Acyl carrier protein from bacteria posed a problem of mixed chemistry. The site on this small, acidic protein placed exposed hydrophobic side chains among carboxylates, amides and hydroxyls, so an antibody Fv had to cover the former without stranding the latter away from water or hydrogen-bond partners.

The target sequence was: MDKNDVKARVKKVIAQVLNLDEAEIGDNANFVFDLGADSRQSLELVAAFEEEFDIEMDEDKALEVQNVADAVEFIAQYLD

The starting Fv was: VH: QVQLQESGPGLVKPSQTLSLTCSFSGFSESSSELSFGWIRQPSGKGLEWLAYISEEDNKAYNPSLKSRLTISKDTSKNQVSLKITSVTAADTAVYFCARVVGTYFDYWGQGTLVTVSS VL: DIQMTQSTSSLSASVGDRVTITCRASQRLIIFVAWYQQKPGKAVKLLIYYASKLQSGVPSRFSGSGSGTDYTLTISSLQQEDFATYFCQQLLQLPITFGQGTKLEIK

Co-folded model of the target and the binder:
Amino acid sequence: MDKNDVKARVKKVIAQVLNLDEAEIGDNANFVFDLGADSRQSLELVAAFEEEFDIEMDEDKALEVQNVADAVEFIAQYLD
Amino acid sequence: QVQLQESGPGLVKPSQTLSLTCSFSGFSESSSELSFGWIRQPSGKGLEWLAYISEEDNKAYNPSLKSRLTISKDTSKNQVSLKITSVTAADTAVYFCARVVGTYFDYWGQGTLVTVSS
Amino acid sequence: DIQMTQSTSSLSASVGDRVTITCRASQRLIIFVAWYQQKPGKAVKLLIYYASKLQSGVPSRFSGSGSGTDYTLTISSLQQEDFATYFCQQLLQLPITFGQGTKLEIK
């Protein structure tokens, strides 16, 4: 999987779950401090990423991911 | 080595603006992340988060003080600054700056005491 | 806002003791807890992040555990340098909030 494609899809999911403009999501944005995610949204992000990429992630490890760049790297590990 | 050092006025009169500076060093060679926060501790009380600034200059504030706080960063001077307007005795505290990783603070300064007294 | 409660404000113990410090959150935190050590006049030191992960350079006698609303910091064999105040922090959402602290004292 092309990591630029993964990044674009990650930002799309974040924009949908957090109700943000996709263009305003920085490549290194912090989910809590920069994007304002709360506890429910953090769980929704994990579930939404699983749906978008058709994968099952370790929930605790997925929740340790706190920025867009790290999310791209983490999700890429699950893809062929 | 990562280092953070706060400096402040020591004593401020009520209604004035409190200005604090945090000098940081060692980050550019050990990490590219330059995100910082300010935390304070009133005497005999717990820690209170005040503000955050990201590497990209995005900012967040504690909503209980939001209208009084301004955080800024000058990377050319390796400094993070915090201003608190209209101070009262309730703003007397030790003020810390710290580096932010994720949502936690991995390196802290030693703190600087600010006393608000008439 | 998520409130963090450390019900014990002061705890006395001897060198060599196993010590447990507790923190309760007003809502479920999953893994989003950090623990800090504070000594007077010193920089605050991160010990534990994501509930159970040990920060680099922190002695292995420190450990963290918990889930849901209840979290603990454990010192397996207390050393002289461990007498300090310990704070928990929730990492889940803004505003970032801390427990009131538990002071660990000799005897």

Binder residues are marked HC (heavy chain) or LC (light chain), target residues carry no prefix, and numbering is sequential along each chain. Every structure and effect on binding came from computation, not experiment. At each step, a script made one or more swaps in the best design so far, called the reference.

## Step 1: HC G102N and LC L94M

HC G102 hydrogen-bonded to N30 through its backbone, and LC L94 lay against V32 and F33. Swapping them for asparagine and methionine greatly improved predicted binding, and both swaps entered the reference. HC N102 kept the backbone bond, added hydrogen bonds to N30 and N67, and touched Q66. LC M94 retained the leucine's partners, while HC N58 gained a bond to D34. The new amide network was the likelier cause, although neither swap was isolated.

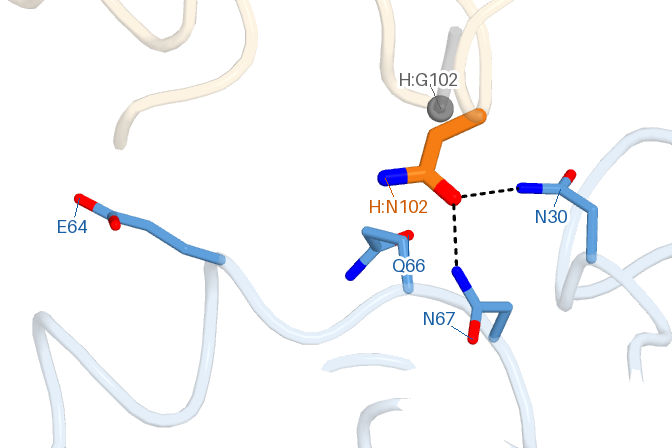
HC G102N is shown with N30, E64, Q66 and N67, with the old side chain gray, the new one orange and target residues blue. In every panel, a dashed line is a polar contact in that particular model; the text follows the consensus of the predictions, so the two can differ.

## Step 2: LC I96G

LC I96, one of several residues surrounding F33, was replaced by glycine. Predicted binding was sharply reduced, and the complex could not be modelled reliably. Removing the side chain probably opened the hydrophobic pocket around F33 and may have loosened CDR-L3.

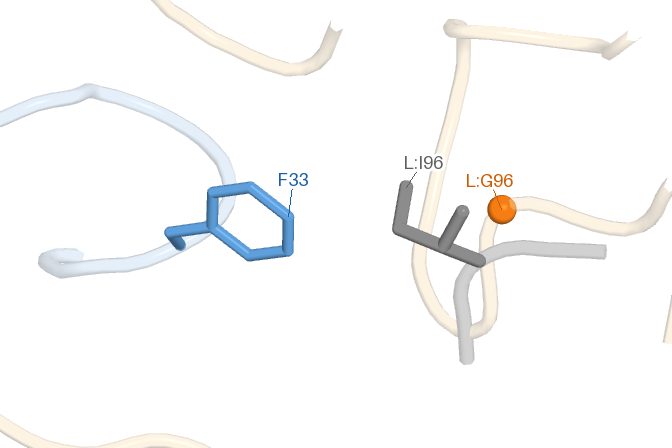
LC I96G is shown beside F33.

## Step 3: HC Y52F and LC L92Q

HC Y52, which touched F33 and D34 and hydrogen-bonded to the latter, became phenylalanine, while LC L92, against S39, became glutamine. The pair greatly reduced predicted binding and yielded no dependable structure. Either the missing hydroxyl or the added polarity beside S39 could have been responsible.

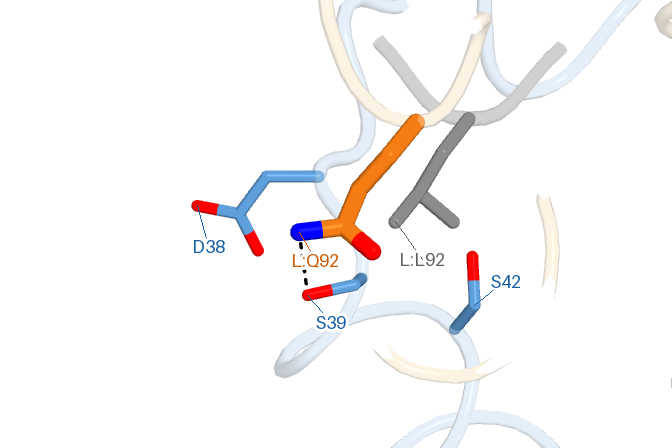
LC L92Q is shown with D38, S39 and S42.

## Step 4: LC L92N

LC L92, resting on S39, was swapped alone for asparagine. Predicted binding was much reduced. The new residue made backbone and side-chain hydrogen bonds to S39, and LC I30 and LC L91 gained contacts, but HC W49 lost F33 and HC T103 lost both V32 and F33. The polar bonds apparently came at the cost of heavy-chain packing on this hydrophobic patch.

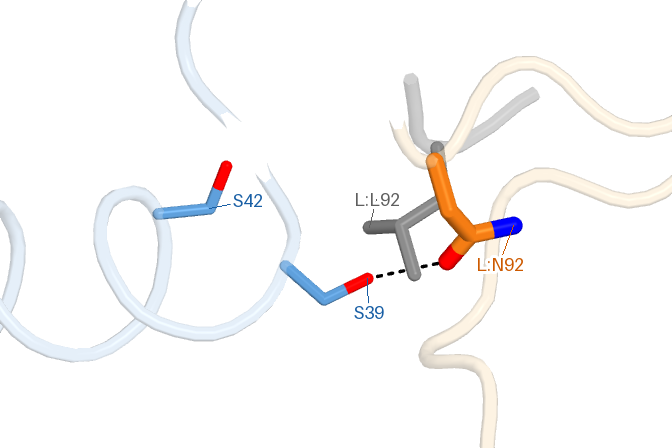
LC L92N appears beside S39 and S42.

## Step 5: HC N58M, HC F105M and LC Q93S

Methionines replaced HC N58, which hydrogen-bonded to D34, and HC F105, which grazed F33. Serine replaced LC Q93, which touched D38 and bonded to the S39 backbone. A large reduction in predicted binding followed. HC M58 touched D34 without bonding, HC M105 had no lasting contact, and LC S93 only brushed V32, A37 and D38. Loss of the amide hydrogen bonds was a plausible cause.

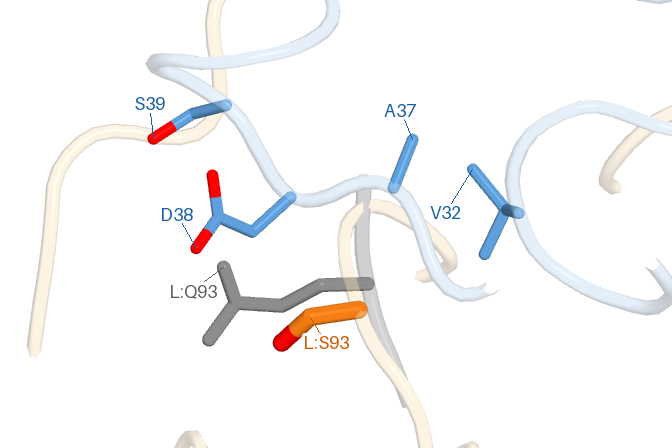
LC Q93S is shown with V32, A37, D38 and S39.

## Step 6: HC E33D and LC I31V

HC E33, without a stable target contact, was shortened to aspartate, and LC I31, against L63 and E64, to valine. Predicted binding was reduced. HC D33 remained uninvolved, and LC V31 reached only L63. Hydrogen bonding to S39 passed from LC Q93 to the LC L92 backbone, and LC F32 traded Q66 for S39, suggesting that the light chain had settled less favorably.

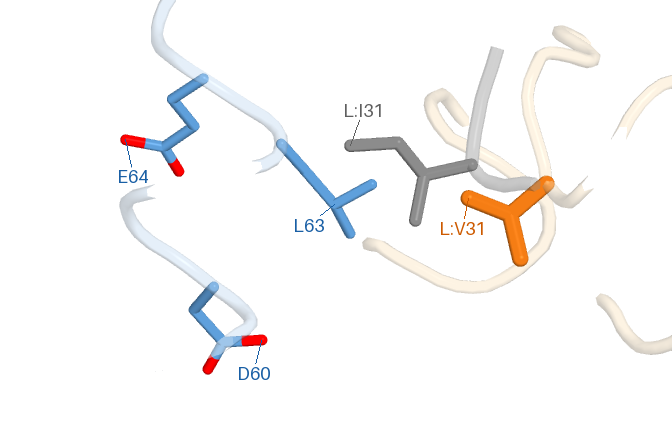
LC I31V appears with D60, L63 and E64.

## Step 7: LC Y50K and LC L92R

Lysine replaced LC Y50, which lay on E64 and bonded to its backbone, and arginine replaced LC L92 beside S39. Predicted binding was strongly reduced. LC K50 merely skimmed Q66, whereas LC R92 kept S39 and bonded to S42, and neighboring contacts were reshuffled. Positive charge seemed a poor substitute for the tyrosine's fit, even on an acidic target, though the arginine may also have contributed.

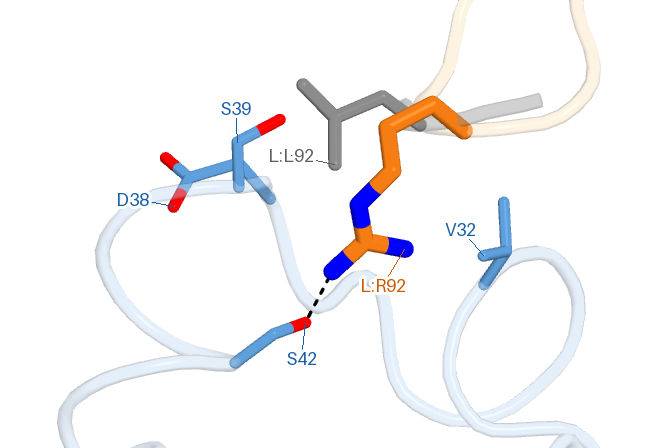
LC L92R is shown with V32, D38, S39 and S42.

## Step 8: HC N58Q, LC I31L and LC Y50R

These swaps altered HC N58, bonded to D34, LC I31, lying on L63 and E64, and LC Y50, bonded to the E64 backbone. Together they greatly reduced predicted binding. No trustworthy arrangement of the complex emerged, so contacts could not identify the cause.

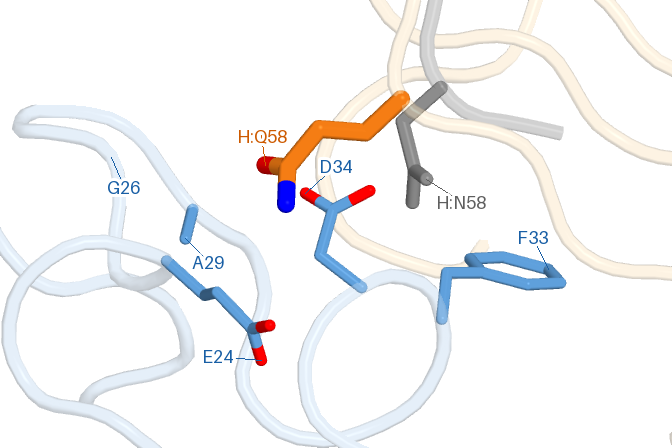
HC N58Q is shown with E24, G26, A29, F33 and D34.

## Step 9: HC T103L

HC T103, in CDR-H3 against V32 and F33, became leucine. Predicted binding was reduced by a wide margin. The leucine kept both partners, but LC Q93 lost D38 and its bond to S39, and LC F32 lost Q66. The bulkier side chain probably displaced the target from parts of the light chain.

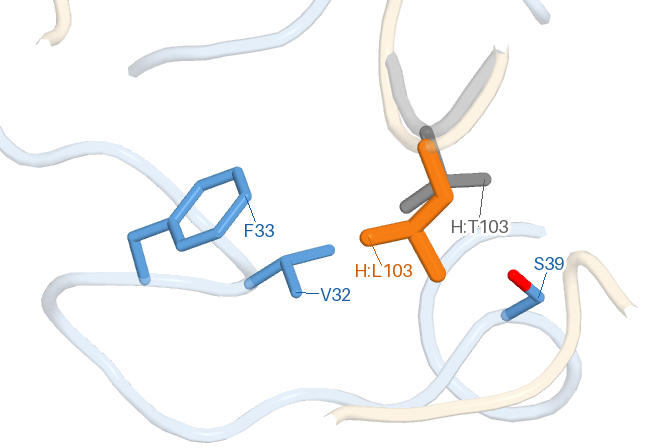
HC T103L is shown with V32, F33 and S39, with the old binder laid onto the new pose.

## Step 10: HC N58P and HC T103S

Proline replaced HC N58, the partner of D34, and serine replaced HC T103 on V32 and F33. This greatly reduced predicted binding. HC S103 retained its contacts, but HC P58 scarcely reached D34. HC Y52 gained a bond to N30, while LC Q93 lost its bond to S39. The missing amide, proline's backbone constraint or the loss of threonine's methyl group could each have mattered.

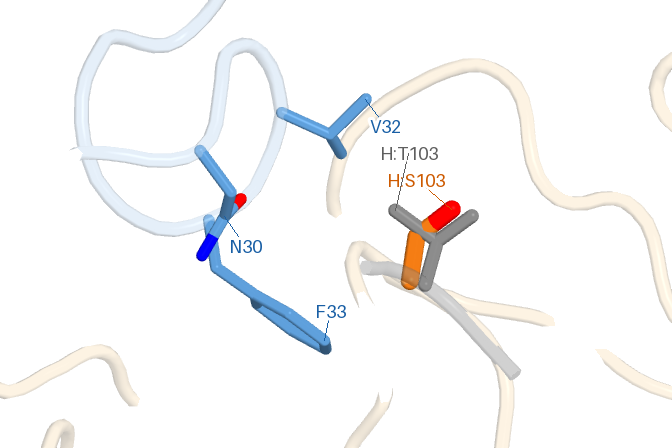
HC T103S appears with N30, V32 and F33.

## Step 11: LC L92I

LC L92, in contact with S39, was swapped for its isomer isoleucine. Predicted binding was improved, and this design became the reference. LC I92 touched S42 as well as S39. Branching nearer the backbone probably fitted this helix better, and the contrast with asparagine suggested that nonpolar shape mattered more here than hydrogen bonding to the serines.

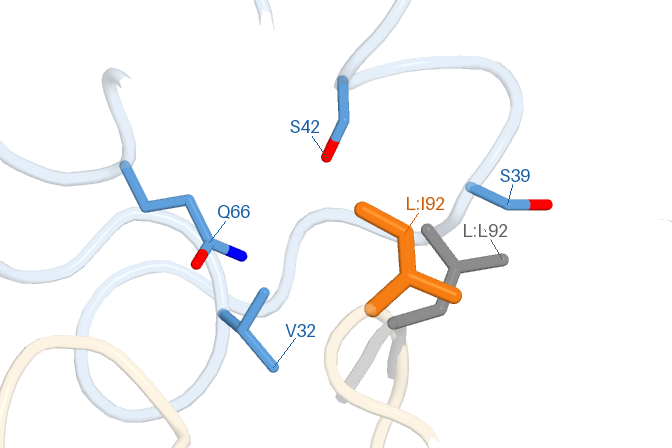
LC L92I is shown with V32, S39, S42 and Q66.

## Step 12: LC I31T and LC Y50F

Threonine replaced LC I31 on L63 and E64, and phenylalanine replaced LC Y50, which now hydrogen-bonded to both Q66 and the E64 backbone. Predicted binding was sharply reduced. LC T31 made no persistent contact, and LC F50 still lay on E64 and Q66 but bonded to neither. Both the lost packing and the lost hydroxyl probably contributed.

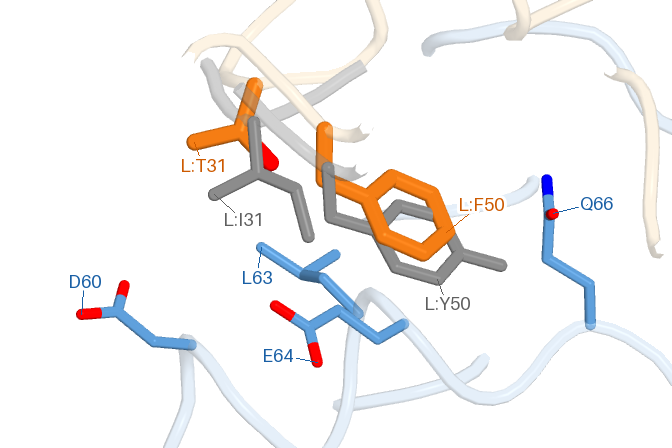
LC Y50F and LC I31T appear with D60, L63, E64 and Q66.

## Step 13: LC I30L

LC I30, in CDR-L1 against L43, became leucine. Predicted binding was essentially unchanged, and the reference was retained. LC L30 reached L63 as well as L43, while HC N102 lost its backbone bond to N30, so the gain and loss may have cancelled.

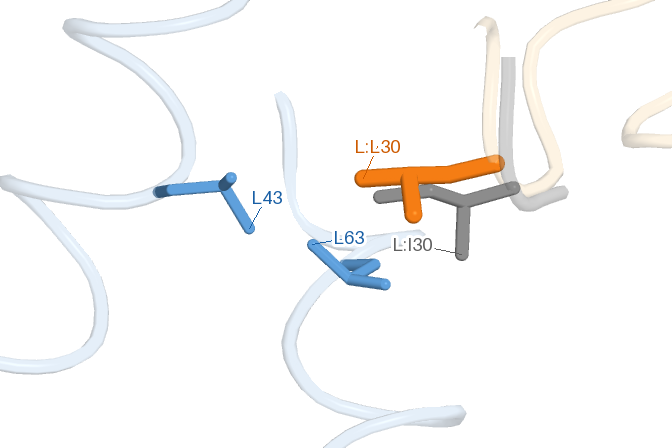
LC I30L is shown beside L43 and L63.

## Step 14: HC N58H, LC Y50R and LC Q93M

Before these swaps, HC N58 touched D34, LC Y50 bonded to E64 and Q66, and LC Q93 touched D38 and bonded to S39. Predicted binding was greatly reduced, and the binder could not be placed with confidence. Disruption of hydrogen bonds in separate light-chain loops was one possible explanation.

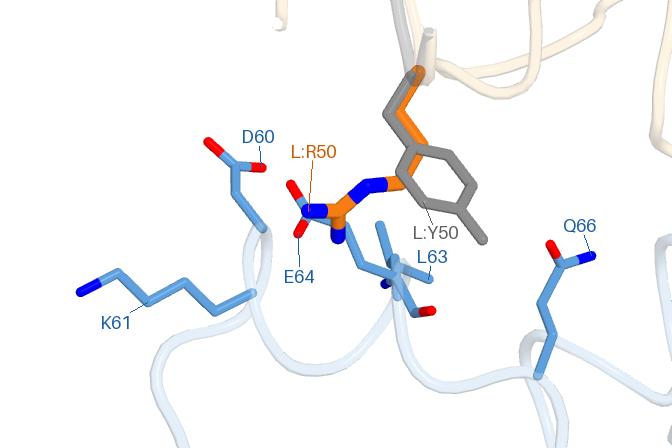
LC Y50R is shown with D60, K61, L63, E64 and Q66, with the variant laid onto the earlier design's pose.

## Step 15: HC V101D, LC I30L and LC F32Y

HC V101, which had no regular target contact, became aspartate; LC I30, on L43, became leucine; and LC F32, on L63 and Q66, became tyrosine. The combination improved predicted binding, and all three swaps entered the reference. LC Y32 kept the ring's contacts and added a hydrogen bond to the L63 backbone, LC L30 again reached L63, and HC D101 remained without a partner. Since LC I30L alone had been neutral, the new hydroxyl was a likely contributor, but an indirect effect of the aspartate could not be excluded.

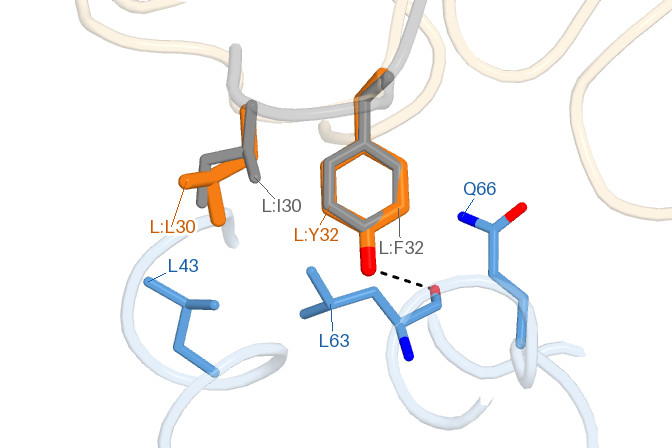
LC F32Y and LC I30L are shown with L43, L63 and Q66.

## Step 16: LC I31L, LC L91K and LC M94L

Leucines replaced LC I31, on L63 and E64, and LC M94, on V32 and F33. Lysine replaced LC L91, whose backbone bonded to Q66. Predicted binding was much reduced. LC L94 kept its partners and LC K91 bonded to Q66, but LC L31 lost steady contact, LC Y50 lost its hydrogen bonds, and HC T103 left V32. A weaker hold around L63 to Q66 seemed the likeliest cause, though no single swap could be blamed.

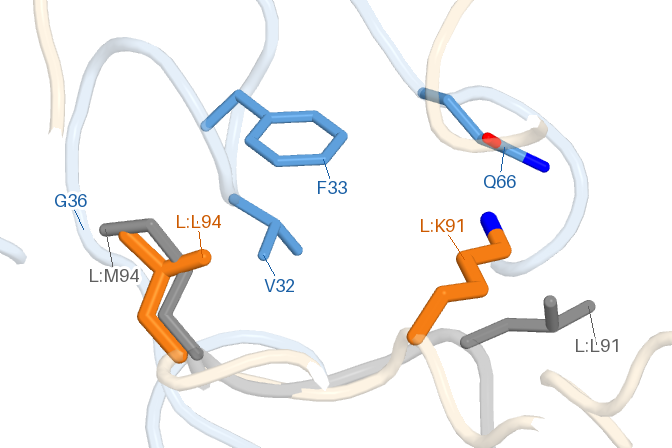
LC M94L and LC L91K appear with V32, F33, G36 and Q66.

## The resulting design

The best design was that of step 15, carrying HC V101D, HC G102N, LC I30L, LC F32Y, LC L92I and LC L94M. Its predicted binding was greatly improved over the start, and its interface was modelled with confidence.

Its sequence was: VH: QVQLQESGPGLVKPSQTLSLTCSFSGFSESSSELSFGWIRQPSGKGLEWLAYISEEDNKAYNPSLKSRLTISKDTSKNQVSLKITSVTAADTAVYFCARVDNTYFDYWGQGTLVTVSS VL: DIQMTQSTSSLSASVGDRVTITCRASQRLLIYVAWYQQKPGKAVKLLIYYASKLQSGVPSRFSGSGSGTDYTLTISSLQQEDFATYFCQQLIQMPITFGQGTKLEIK

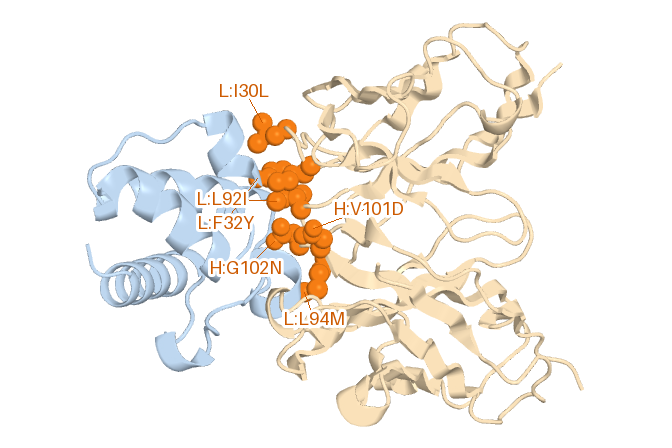
The whole final complex is shown with the target pale blue, the binder pale orange and side chains differing from the start as orange spheres.

The predictions favored a closely fitted, largely hydrophobic enclosure for V32 and F33, formed by HC W49, HC Y52, HC V100, HC T103, LC M94 and LC I96. They also favored aliphatic side chains on the neighboring helices: isoleucine at LC 92 against S39 and S42, isoleucine at LC 31 against L63 and E64, and either leucine or isoleucine at LC 30 against L43.

Around this packing, the preferred designs used mainly neutral hydrogen-bonding groups. The amides of HC N102, HC N58 and LC Q93 met N30 and N67, D34, and the S39 backbone, respectively. Tyrosines at HC 52, LC 32 and LC 50 combined ring contacts with bonds to D34 and the backbones of L63 and E64. Support for these residues, and for LC I31, came from combined swaps and was therefore less direct.

The clearest changes to avoid were removing the side chain at LC 96, enlarging HC 103 to leucine and placing asparagine at LC 92. The predictions also disfavored every combination that introduced lysine or arginine, so on this acidic site they supported preserving fit and hydrogen bonds over adding positive charge.